# Fitting a nanobody to a SnoaL-like domain

The surface covered by this nanobody lay where a helix of the target ran into a loop, beside strand residues from later in the chain. It mixed leucine and phenylalanine side chains with charged groups and exposed backbone. The target was a SnoaL-like domain-containing protein from Flavobacterium, possibly a single domain of it.

Target sequence: MDDEDLRTKRVVETFLEQLGNKDPEKIASCFAENIDWYIFESPKFPWTGRRTKRSDVAVVFKTLFSYFVENKDKFLLDSFIIDGNEAAIFAQLGRRFKNSDKDFLMYIAIHFKVENGKISKFYLYEQTPILEKAYE

Starting nanobody: QVQLQESGGGLVQPGGSLRLSCAASGSSISSYDVGWYRQAPGKQREPVAISLYLGYKEYAEPVKGRFTISRDNAQNKVYLQMNSLKPEDTAVYYCWLFHIIRKTESWGQGTQVTVSS

This is the structural model for those sequences.
């Protein structure tokens, strides 16, 4: 693993650490000021879709956390791939909506790019039909 | 390499309570699944309570409603509140951490809990 791979790995690992602390402002601090951001869009969920600024990231996570029961989140890492300034995570993500008595579990992938020690690209690929069905 | 030290074990009467603490050092626990396992004499080590990295909690059936796991990522500590203790809870209790990226386990040395009249 070369030096660029290690720098990319550290930035993504810092993001995962802050995600584990569930602090929207500290999560946002992992990102560049201008970002190429996409979460697979659903008209049912206001935290999804495109964003362009670090300041949007904290709002995204605050909104997202407001929909889900705090102590029911699962993250099951399958693979963590690093190539230069890019990284990909493949995992399963489970949550429970506050209006539901059932957990759901979906496959996700996240594509990262890292520039100047910050995440400049974040694309979350997720199973939107599972998410939408769980909210019904 | 994360190092784990348990405390809070001891002798307690049936119906009593104990709070176990696990102090982690060498690494932040924020990227770990954390938990407690126990081993009674002549038995296999078994999970008691687990708190996954993002907060999902799971309890072994015999302890549901009596035991509560909690974690303090800022202080690097894991806790197990044990209420309504029974003689069957007598065991050595081990702190357990599982790194979500490296997929490696870390174990404490264990603390004895004895529930006896």
């Amino acid at each position: 693993m070369d030096d660029e791979d290690l720098r990319t790995k550290r930035v993504v690992e810092t993001f995962l650490e802050q995600l584990g602390n569930k602090d929207p402002e500290k999560i946002a601090s992992c990102f560049a000021e201008n970002i190429d951001w996409y979460i697979f869009e659903s008209p049912k969920f206001p935290w999804t879709g495109r964003r362009t600024k670090r300041s949007d990231v904290a709002v995204v996570f605050k909104t997202l956390f407001s929909y889900f029961v705090e102590n029911k989140d699962k993250f099951l890492l399958d693979s963590f791939i690093i190539d230069g300034n890019e990284a990909a995570i493949f995992a399963q993500l489970g949550r429970r909506f506050k209006n539901s008595d059932k957990d759901f579990l979906m496959y996700i992938a996240i594509h990262f790019k890292v520039e100047n020690g910050k995440i400049s690209k974040f694309y979350l690929y997720e199973q939107t039909p599972i998410l939408e069905k769980a909210y019904e | 390499q994360v190092q784990l030290q348990e405390s809070g074990g001891g002798l307690v009467q049936p119906g009593g309570s104990l709070r176990l603490s696990c102090a982690a050092s060498g690494s932040s626990i924020s990227s770990y699944d954390v938990g407690w396992y126990r081993q009674a004499p002549g038995k296999q080590r078994e999970p008691v309570a687990i708190s996954l990295y993002l907060g999902y909690k799971e309890y072994a059936e015999p302890v549901k409603g009596r035991f509560t796991i909690s974690r303090d990522n800022a202080q690097n500590k894991v806790y197990l509140q044990m209420n309504s203790l029974k003689p069957e809870d007598t065991a050595v209790y081990y702190c357990w951490l599982f790194h979500i990226i490296r997929k490696t386990e870390s174990w404490g040395q264990g603390t004895q809990v004895t529930v006896s009249s």

All structures here were modeled, and every statement about binding is a prediction drawn from those models, not a measurement. Residues are numbered sequentially along each chain, without an antibody numbering scheme. Each step edited the nanobody and was compared with the working design, the best one up to that point.

## CDR1 and CDR2 along the helix and strand

Step 1 made Tyr53Leu + Lys57Ile, and computed binding went down sharply. In CDR2, Tyr53 had rested on target Leu16, Gly20 and Phe75 and hydrogen-bonded to the Leu16 backbone. Leucine only grazed the first two residues and lost Phe75. Position 57 brushed target Asn71 before and after, so the lost packing at 53 was the likelier cause. The starting design was retained.

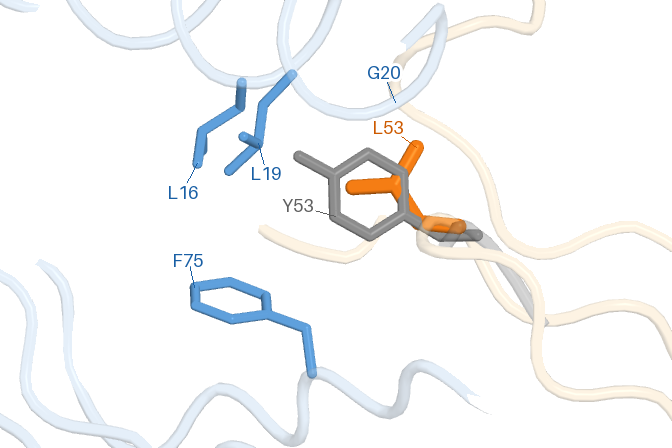
Tyr53Leu near target Leu16, Leu19, Gly20 and Phe75, with the old side chain gray, the new one orange and target residues blue. Throughout, dashed lines are the polar contacts of just the one model drawn; a bond that most other predictions lack is treated as absent in the text.

Step 2, Ser30Gly + Ser31Ala + Lys57Leu, had a positive predicted effect. In CDR1, Gly30 gave up serine's contact with target Glu17 and its hydrogen bond to Asn21, while Ala31 settled against Glu17. Leu57 made firmer contact with target Asn71 than lysine had. A closer fit of CDR1 to the helix may have outweighed the lost bond, though no edit was tested alone. All three entered the working design.

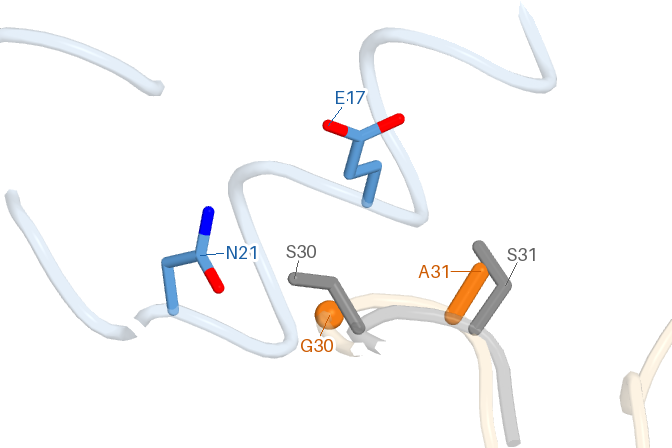
Ser30Gly and Ser31Ala beside target Glu17 and Asn21.

With Tyr53Phe + Tyr56Glu in step 3, computed binding went down. Phe53 kept the ring contacts but had no hydroxyl to offer the target's Leu16 backbone. Glu56, like the tyrosine, lay against target Lys72 and Lys74 and shared a backbone hydrogen bond with Asp73. It added a salt bridge to Lys74 but also approached the like-charged target Asp103, which may have offset that gain. Neither edit was kept.

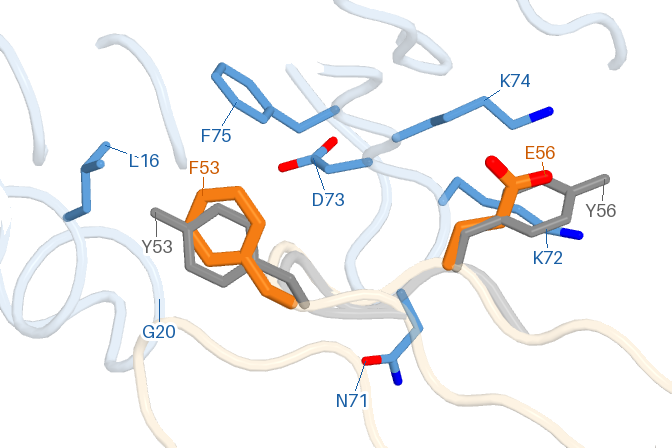
Tyr53Phe and Tyr56Glu with target Leu16, Gly20, Phe75 and the stretch from Asn71 to Lys74.

The predicted effect of step 4, Gly30Tyr + Leu52Asp + Leu54Phe, was strongly negative, and the variant was dropped. Its placement on the target was too uncertain to assign new contacts. Previously, Gly30 had skimmed the helix, Leu52 had brushed target Lys74, and Leu54 had nestled among target Leu19, Asp73 and Phe75. Crowding by either new ring was plausible, as was a cost from the new charge.

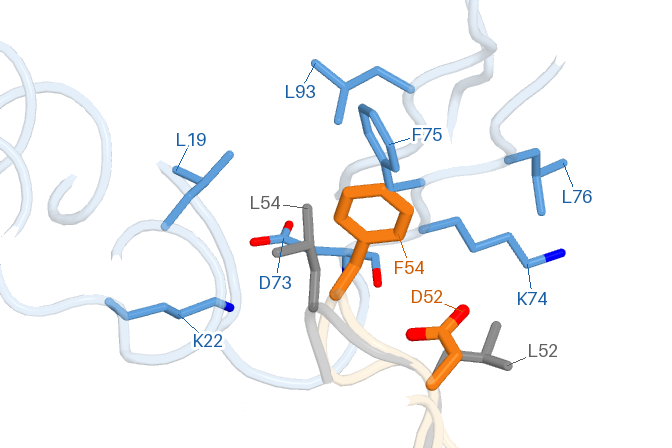
Leu52Asp and Leu54Phe, laid onto the earlier design's pose, near target Leu19, Lys22, Asp73, Lys74 and Phe75.

## The CDR3 contacts and the flanking loops

Step 5 combined Ser28Gly + Ile100Val + Lys103Arg and left computed binding essentially unchanged. Gly28 lost serine's hydrogen bond to target Glu17. In CDR3, the smaller Val100 still reached target Phe75, and Arg103 hydrogen-bonded to the backbone of target Leu77, which lysine had only brushed. The edits may have been individually mild or may have canceled out. The working design stayed as it was.

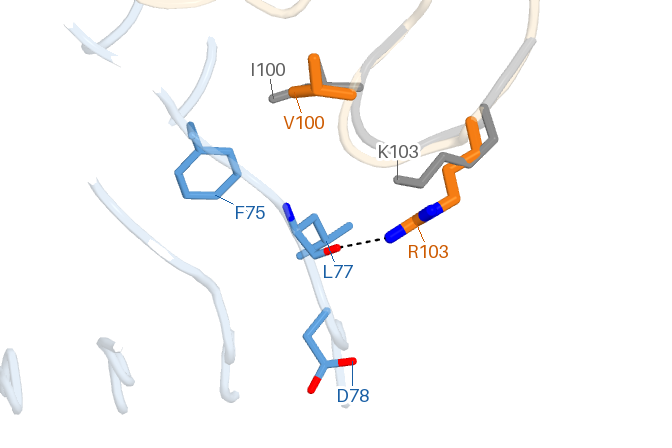
Ile100Val and Lys103Arg beside target Phe75, Leu77 and Asp78.

In step 6, Ser28Tyr + Tyr56Phe sent computed binding down, and both were discarded. Tyr28 stayed against target Glu17 but hydrogen-bonded to Asn21 instead. Phe56 preserved the tyrosine's contacts with target Lys72, Asp73 and Lys74. With so little lost, the contacts did not explain the decline.

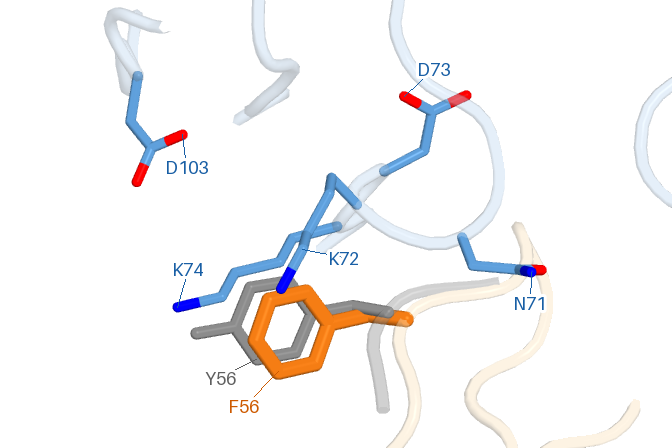
Tyr56Phe among target Asn71, Lys72, Asp73, Lys74 and Asp103.

Gly30Phe + Tyr56Arg + Ile100Val, in step 7, had a large negative predicted effect. Phe30 pressed on target Glu17 and Asn21, while Ser28 lost its hold on Glu17 and the nanobody's framework Asn73 lost a hydrogen bond to the target's Gly20 backbone. This suggested that a ring in place of glycine had displaced its neighbors. Arg56 gained a salt bridge to target Asp103 but left Lys74, and Val100 stayed on target Phe75. The set was rejected.

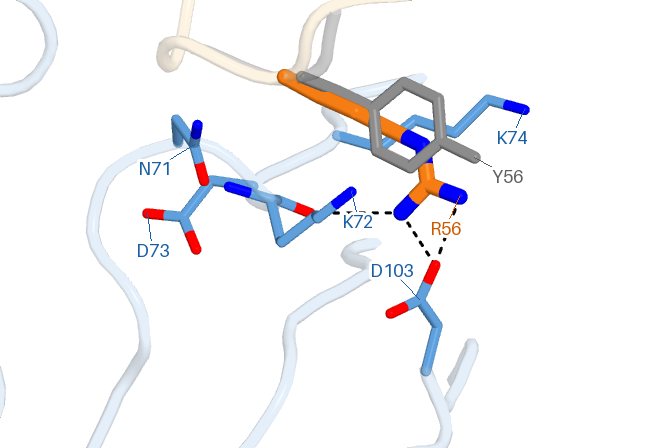
Tyr56Arg with target Asn71, Lys72, Asp73, Lys74 and Asp103.

## The CDR2 turn and its neighbors

Computed binding fell steeply in step 8, with Leu54Tyr + Gly55Arg. Tyr54 kept leucine's contacts and extended to target Leu93 and Arg95, hydrogen-bonding to the latter. Where Gly55 had skimmed the target loop around Asp73, arginine reached Lys22 and the Gly20 backbone. These added contacts did not account for the fall. The ring may have been a strained fit, or the turn may have needed glycine's backbone freedom. Neither edit was adopted.

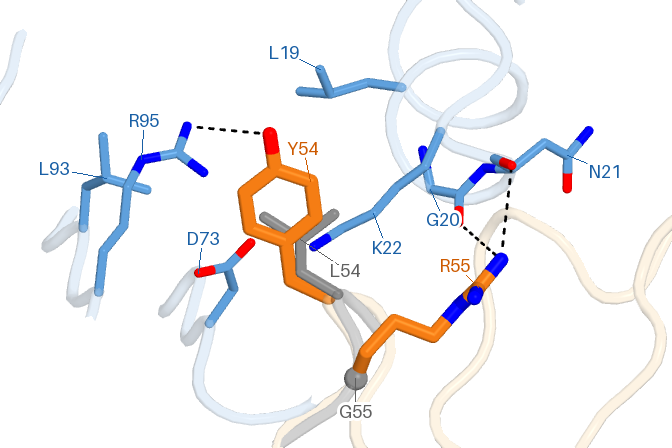
Leu54Tyr and Gly55Arg near target Leu19, Gly20, Lys22, Asp73, Leu93 and Arg95.

Step 9 paired Ser28Gly + Leu52Gln, and computed binding went up. Gly28 again surrendered the hydrogen bond to target Glu17, and Gln52 touched target Lys74 as lightly as leucine had. No new contact explained the gain, although a polar side chain might have suited that charged neighborhood better. Both edits were carried forward.

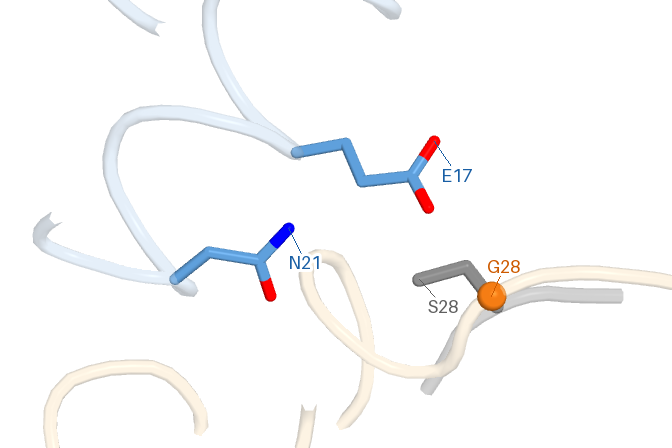
Ser28Gly beside target Glu17 and Asn21.

The predicted effect of Tyr53Phe + Leu54Ile in step 10 was neutral. Phe53 lost target Leu16 but remained on Gly20 and Phe75. Ile54 exchanged target Leu19 for Lys74, keeping Asp73, Phe75 and the backbone hydrogen bond to Lys22. In CDR3, His99 and Arg102 gained packing against target Glu13. Hydrophobic side chains of similar size thus seemed acceptable here, but the working design did not change.

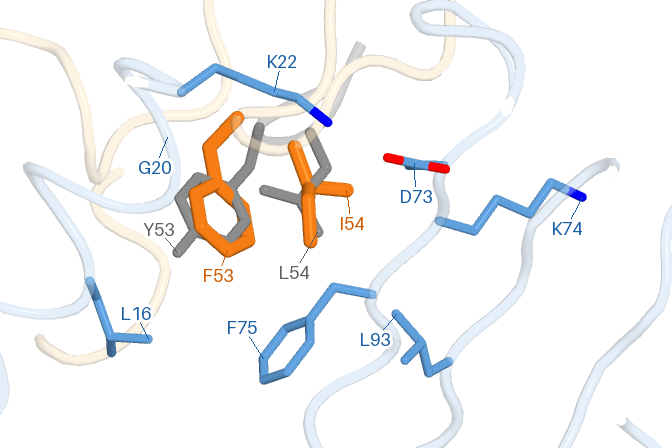
Tyr53Phe and Leu54Ile with target Leu16, Gly20, Lys22, Asp73, Lys74 and Phe75.

Step 11 introduced Ile29Val + Tyr53Ile + Arg102Asn, with no appreciable change in computed binding. Val29 lost a faint contact with target Glu17, and Ile53 retained only target Phe75. Asn102 replaced a salt bridge to target Glu13 with a hydrogen bond to Lys9, while His99 took up a hydrogen bond to Glu13. Unlike leucine in step 1, isoleucine still reached Phe75, hinting that this contact mattered more than the aromatic ring at 53. The edits were not carried forward.

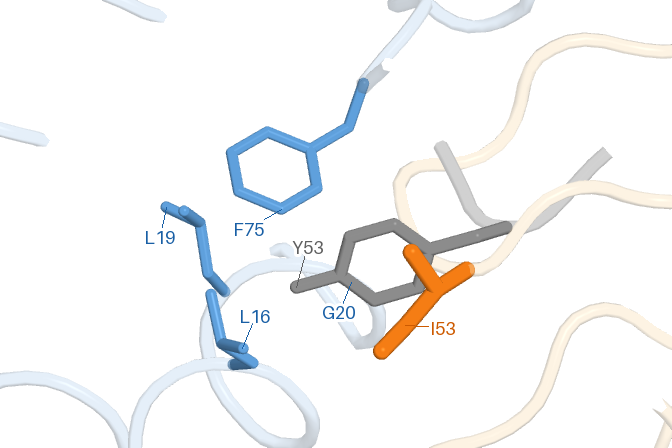
Tyr53Ile near target Leu16, Leu19, Gly20 and Phe75.

For Gly30Lys + Tyr53Asn in step 12, the predicted effect was heavily negative. The model found no reliable binding position, and the pair was set aside. Lysine added length where glycine had lain close to the target helix, and asparagine put a short polar group where tyrosine had covered target Leu16 and Phe75. Either could have disrupted the fit.

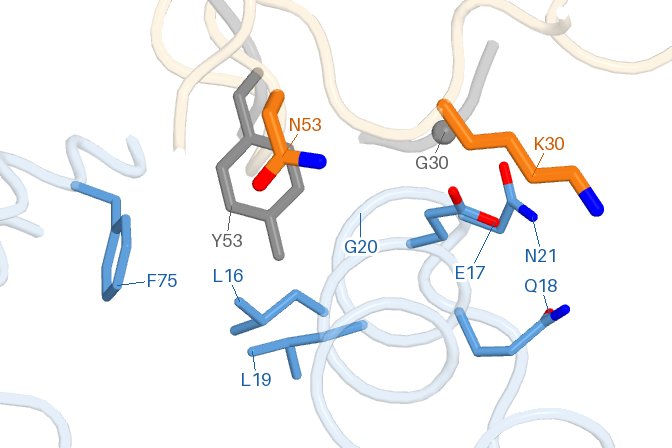
Gly30Lys and Tyr53Asn with target Leu16 through Asn21 and Phe75.

Step 13, Leu54Ser + Leu57Arg + Arg102Leu, drove computed binding far down. Ser54 made new hydrogen bonds to the backbone of target Asp73 and Phe75 but no longer reached Leu19. Arg57 lay against target Asn71, and Leu102 lost the salt bridge to target Glu13. Steps 10 and 11 had tolerated losing the Leu19 contact and that bridge, so the missing hydrophobic bulk at 54 was a reasonable suspect. None of the three was kept.

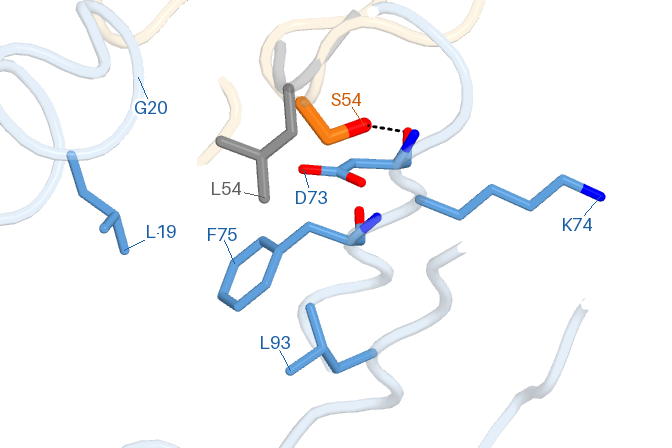
Leu54Ser among target Leu19, Gly20, Asp73, Lys74, Phe75 and Leu93.

## In and around the hydrophobic patch

In step 14, Asp33Ser + Phe98Glu had a positive predicted effect, and both joined the working design. Neither position, one in CDR1 and one in CDR3, made steady contact with the target before or after. Nearby, Ile101 gained contact with target Leu77 and lost Glu13, but the same shift had occurred in step 5 without benefit. The gain may have been indirect, perhaps through loop shape.

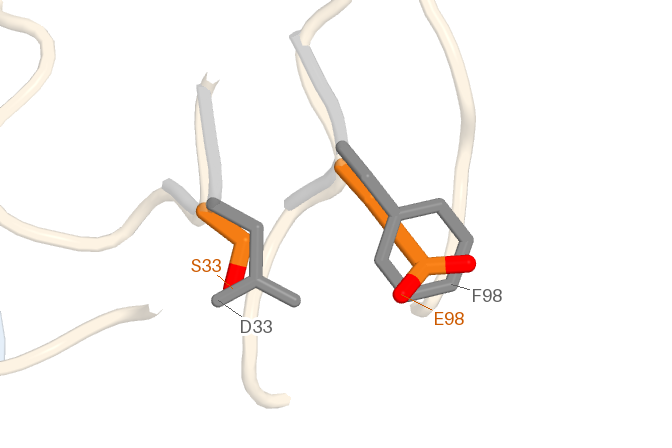
Asp33Ser and Phe98Glu, with no target residue close enough to be drawn.

Ile29Lys + Ile100Trp lowered computed binding markedly in step 15. Isoleucine at 100 had touched target Phe75, whereas tryptophan spread across Leu16, Phe75, Leu77 and Ile89. Lys29 gained a backbone hydrogen bond to target Glu17. However, Ala31 lost Glu17 and framework Asn73 lost its bond to target Gly20. The large ring may have shifted the nanobody, or lysine may have unsettled CDR1. The working design was retained.

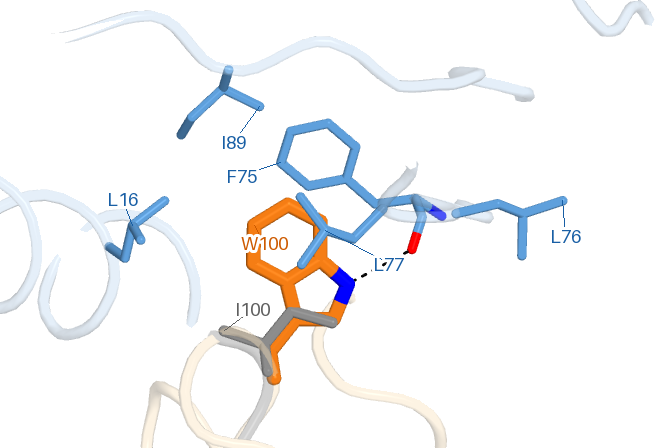
Ile100Trp against target Leu16, Phe75, Leu76, Leu77 and Ile89.

Step 16 made Leu54Arg + Gly55Arg + Tyr56Lys, and its predicted effect was severely negative. No dependable complex emerged, and the variant was abandoned. Three positive charges had replaced the leucine on target Leu19 and Phe75, the flexible glycine, and the tyrosine between target Lys72 and Lys74. Lost packing and repulsion from those lysines were both plausible causes.

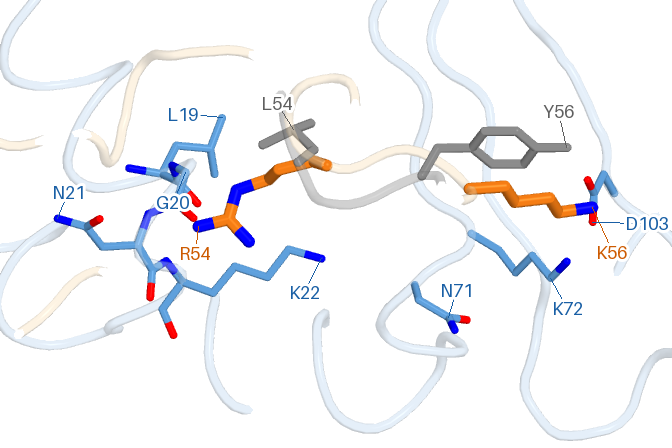
Leu54Arg and Tyr56Lys, laid onto the earlier design's pose, near target Leu19, Lys22, Lys72 and Asp103.

With Leu54Asp + Ile101Glu in step 17, computed binding went down a long way, and the nanobody could not be placed with confidence. Leu54 had covered target Leu19 and Phe75, and Ile101 had rested on target Leu16, Leu77 and Phe80. Carboxylates are costly to bury against such nonpolar surfaces, which probably explained the loss. Both edits were rejected.

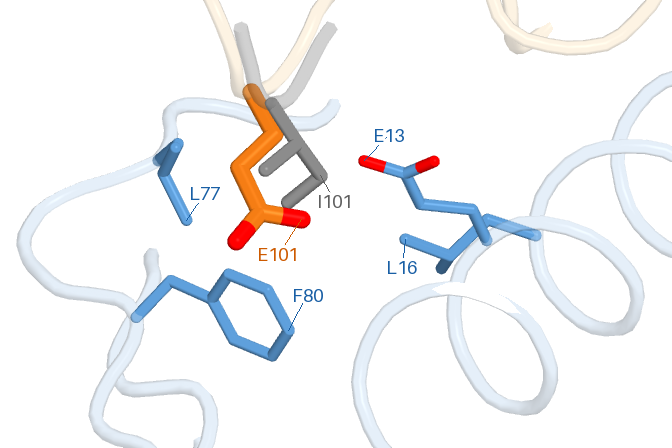
Ile101Glu, laid onto the earlier design's pose, near target Glu13, Leu16, Leu77 and Phe80.

## The assembled interface

The best design was the one reached in step 14, carrying Ser28Gly + Ser30Gly + Ser31Ala + Asp33Ser + Leu52Gln + Lys57Leu + Phe98Glu. Its computed binding was far above that of the starting nanobody, and its interface was modeled with confidence.

Final nanobody: QVQLQESGGGLVQPGGSLRLSCAASGSGIGAYSVGWYRQAPGKQREPVAISQYLGYLEYAEPVKGRFTISRDNAQNKVYLQMNSLKPEDTAVYYCWLEHIIRKTESWGQGTQVTVSS

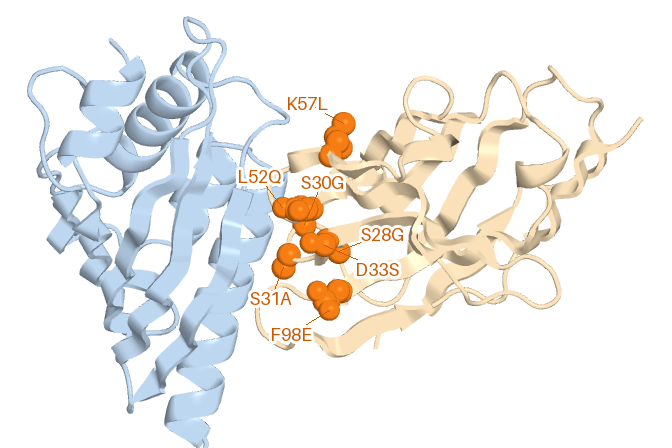
The final complex, with the target pale blue, the nanobody pale orange and side chains that differ from the start as orange spheres.

The predictions favored a hydrophobic center left as it began. Position 53 suited a side chain that reached target Phe75, with tyrosine also bonding to the Leu16 backbone. Position 54 suited leucine or isoleucine, and Ile100 and Ile101 covered target Phe75, Leu16, Leu77 and Phe80. Tyr56 lay between target Lys72 and Lys74, and every variant that replaced it fared worse.

Around this center, the predictions favored small CDR1 residues along the target helix, namely Gly28, Gly30 and Ala31, together with Gln52, Leu57 and the noncontacting Ser33 and Glu98. Framework Asn73 bonded to target Gly20 and Asn21, while His99 and Arg102 met target Glu13. Because edits came in groups, these preferences remain inferences. The changes to avoid were bulk at 30, aromatic, polar or charged residues at 54, arginine at 55, tryptophan at 100 and charge at 101. Extra contacts and salt bridges alone were a poor guide to computed binding.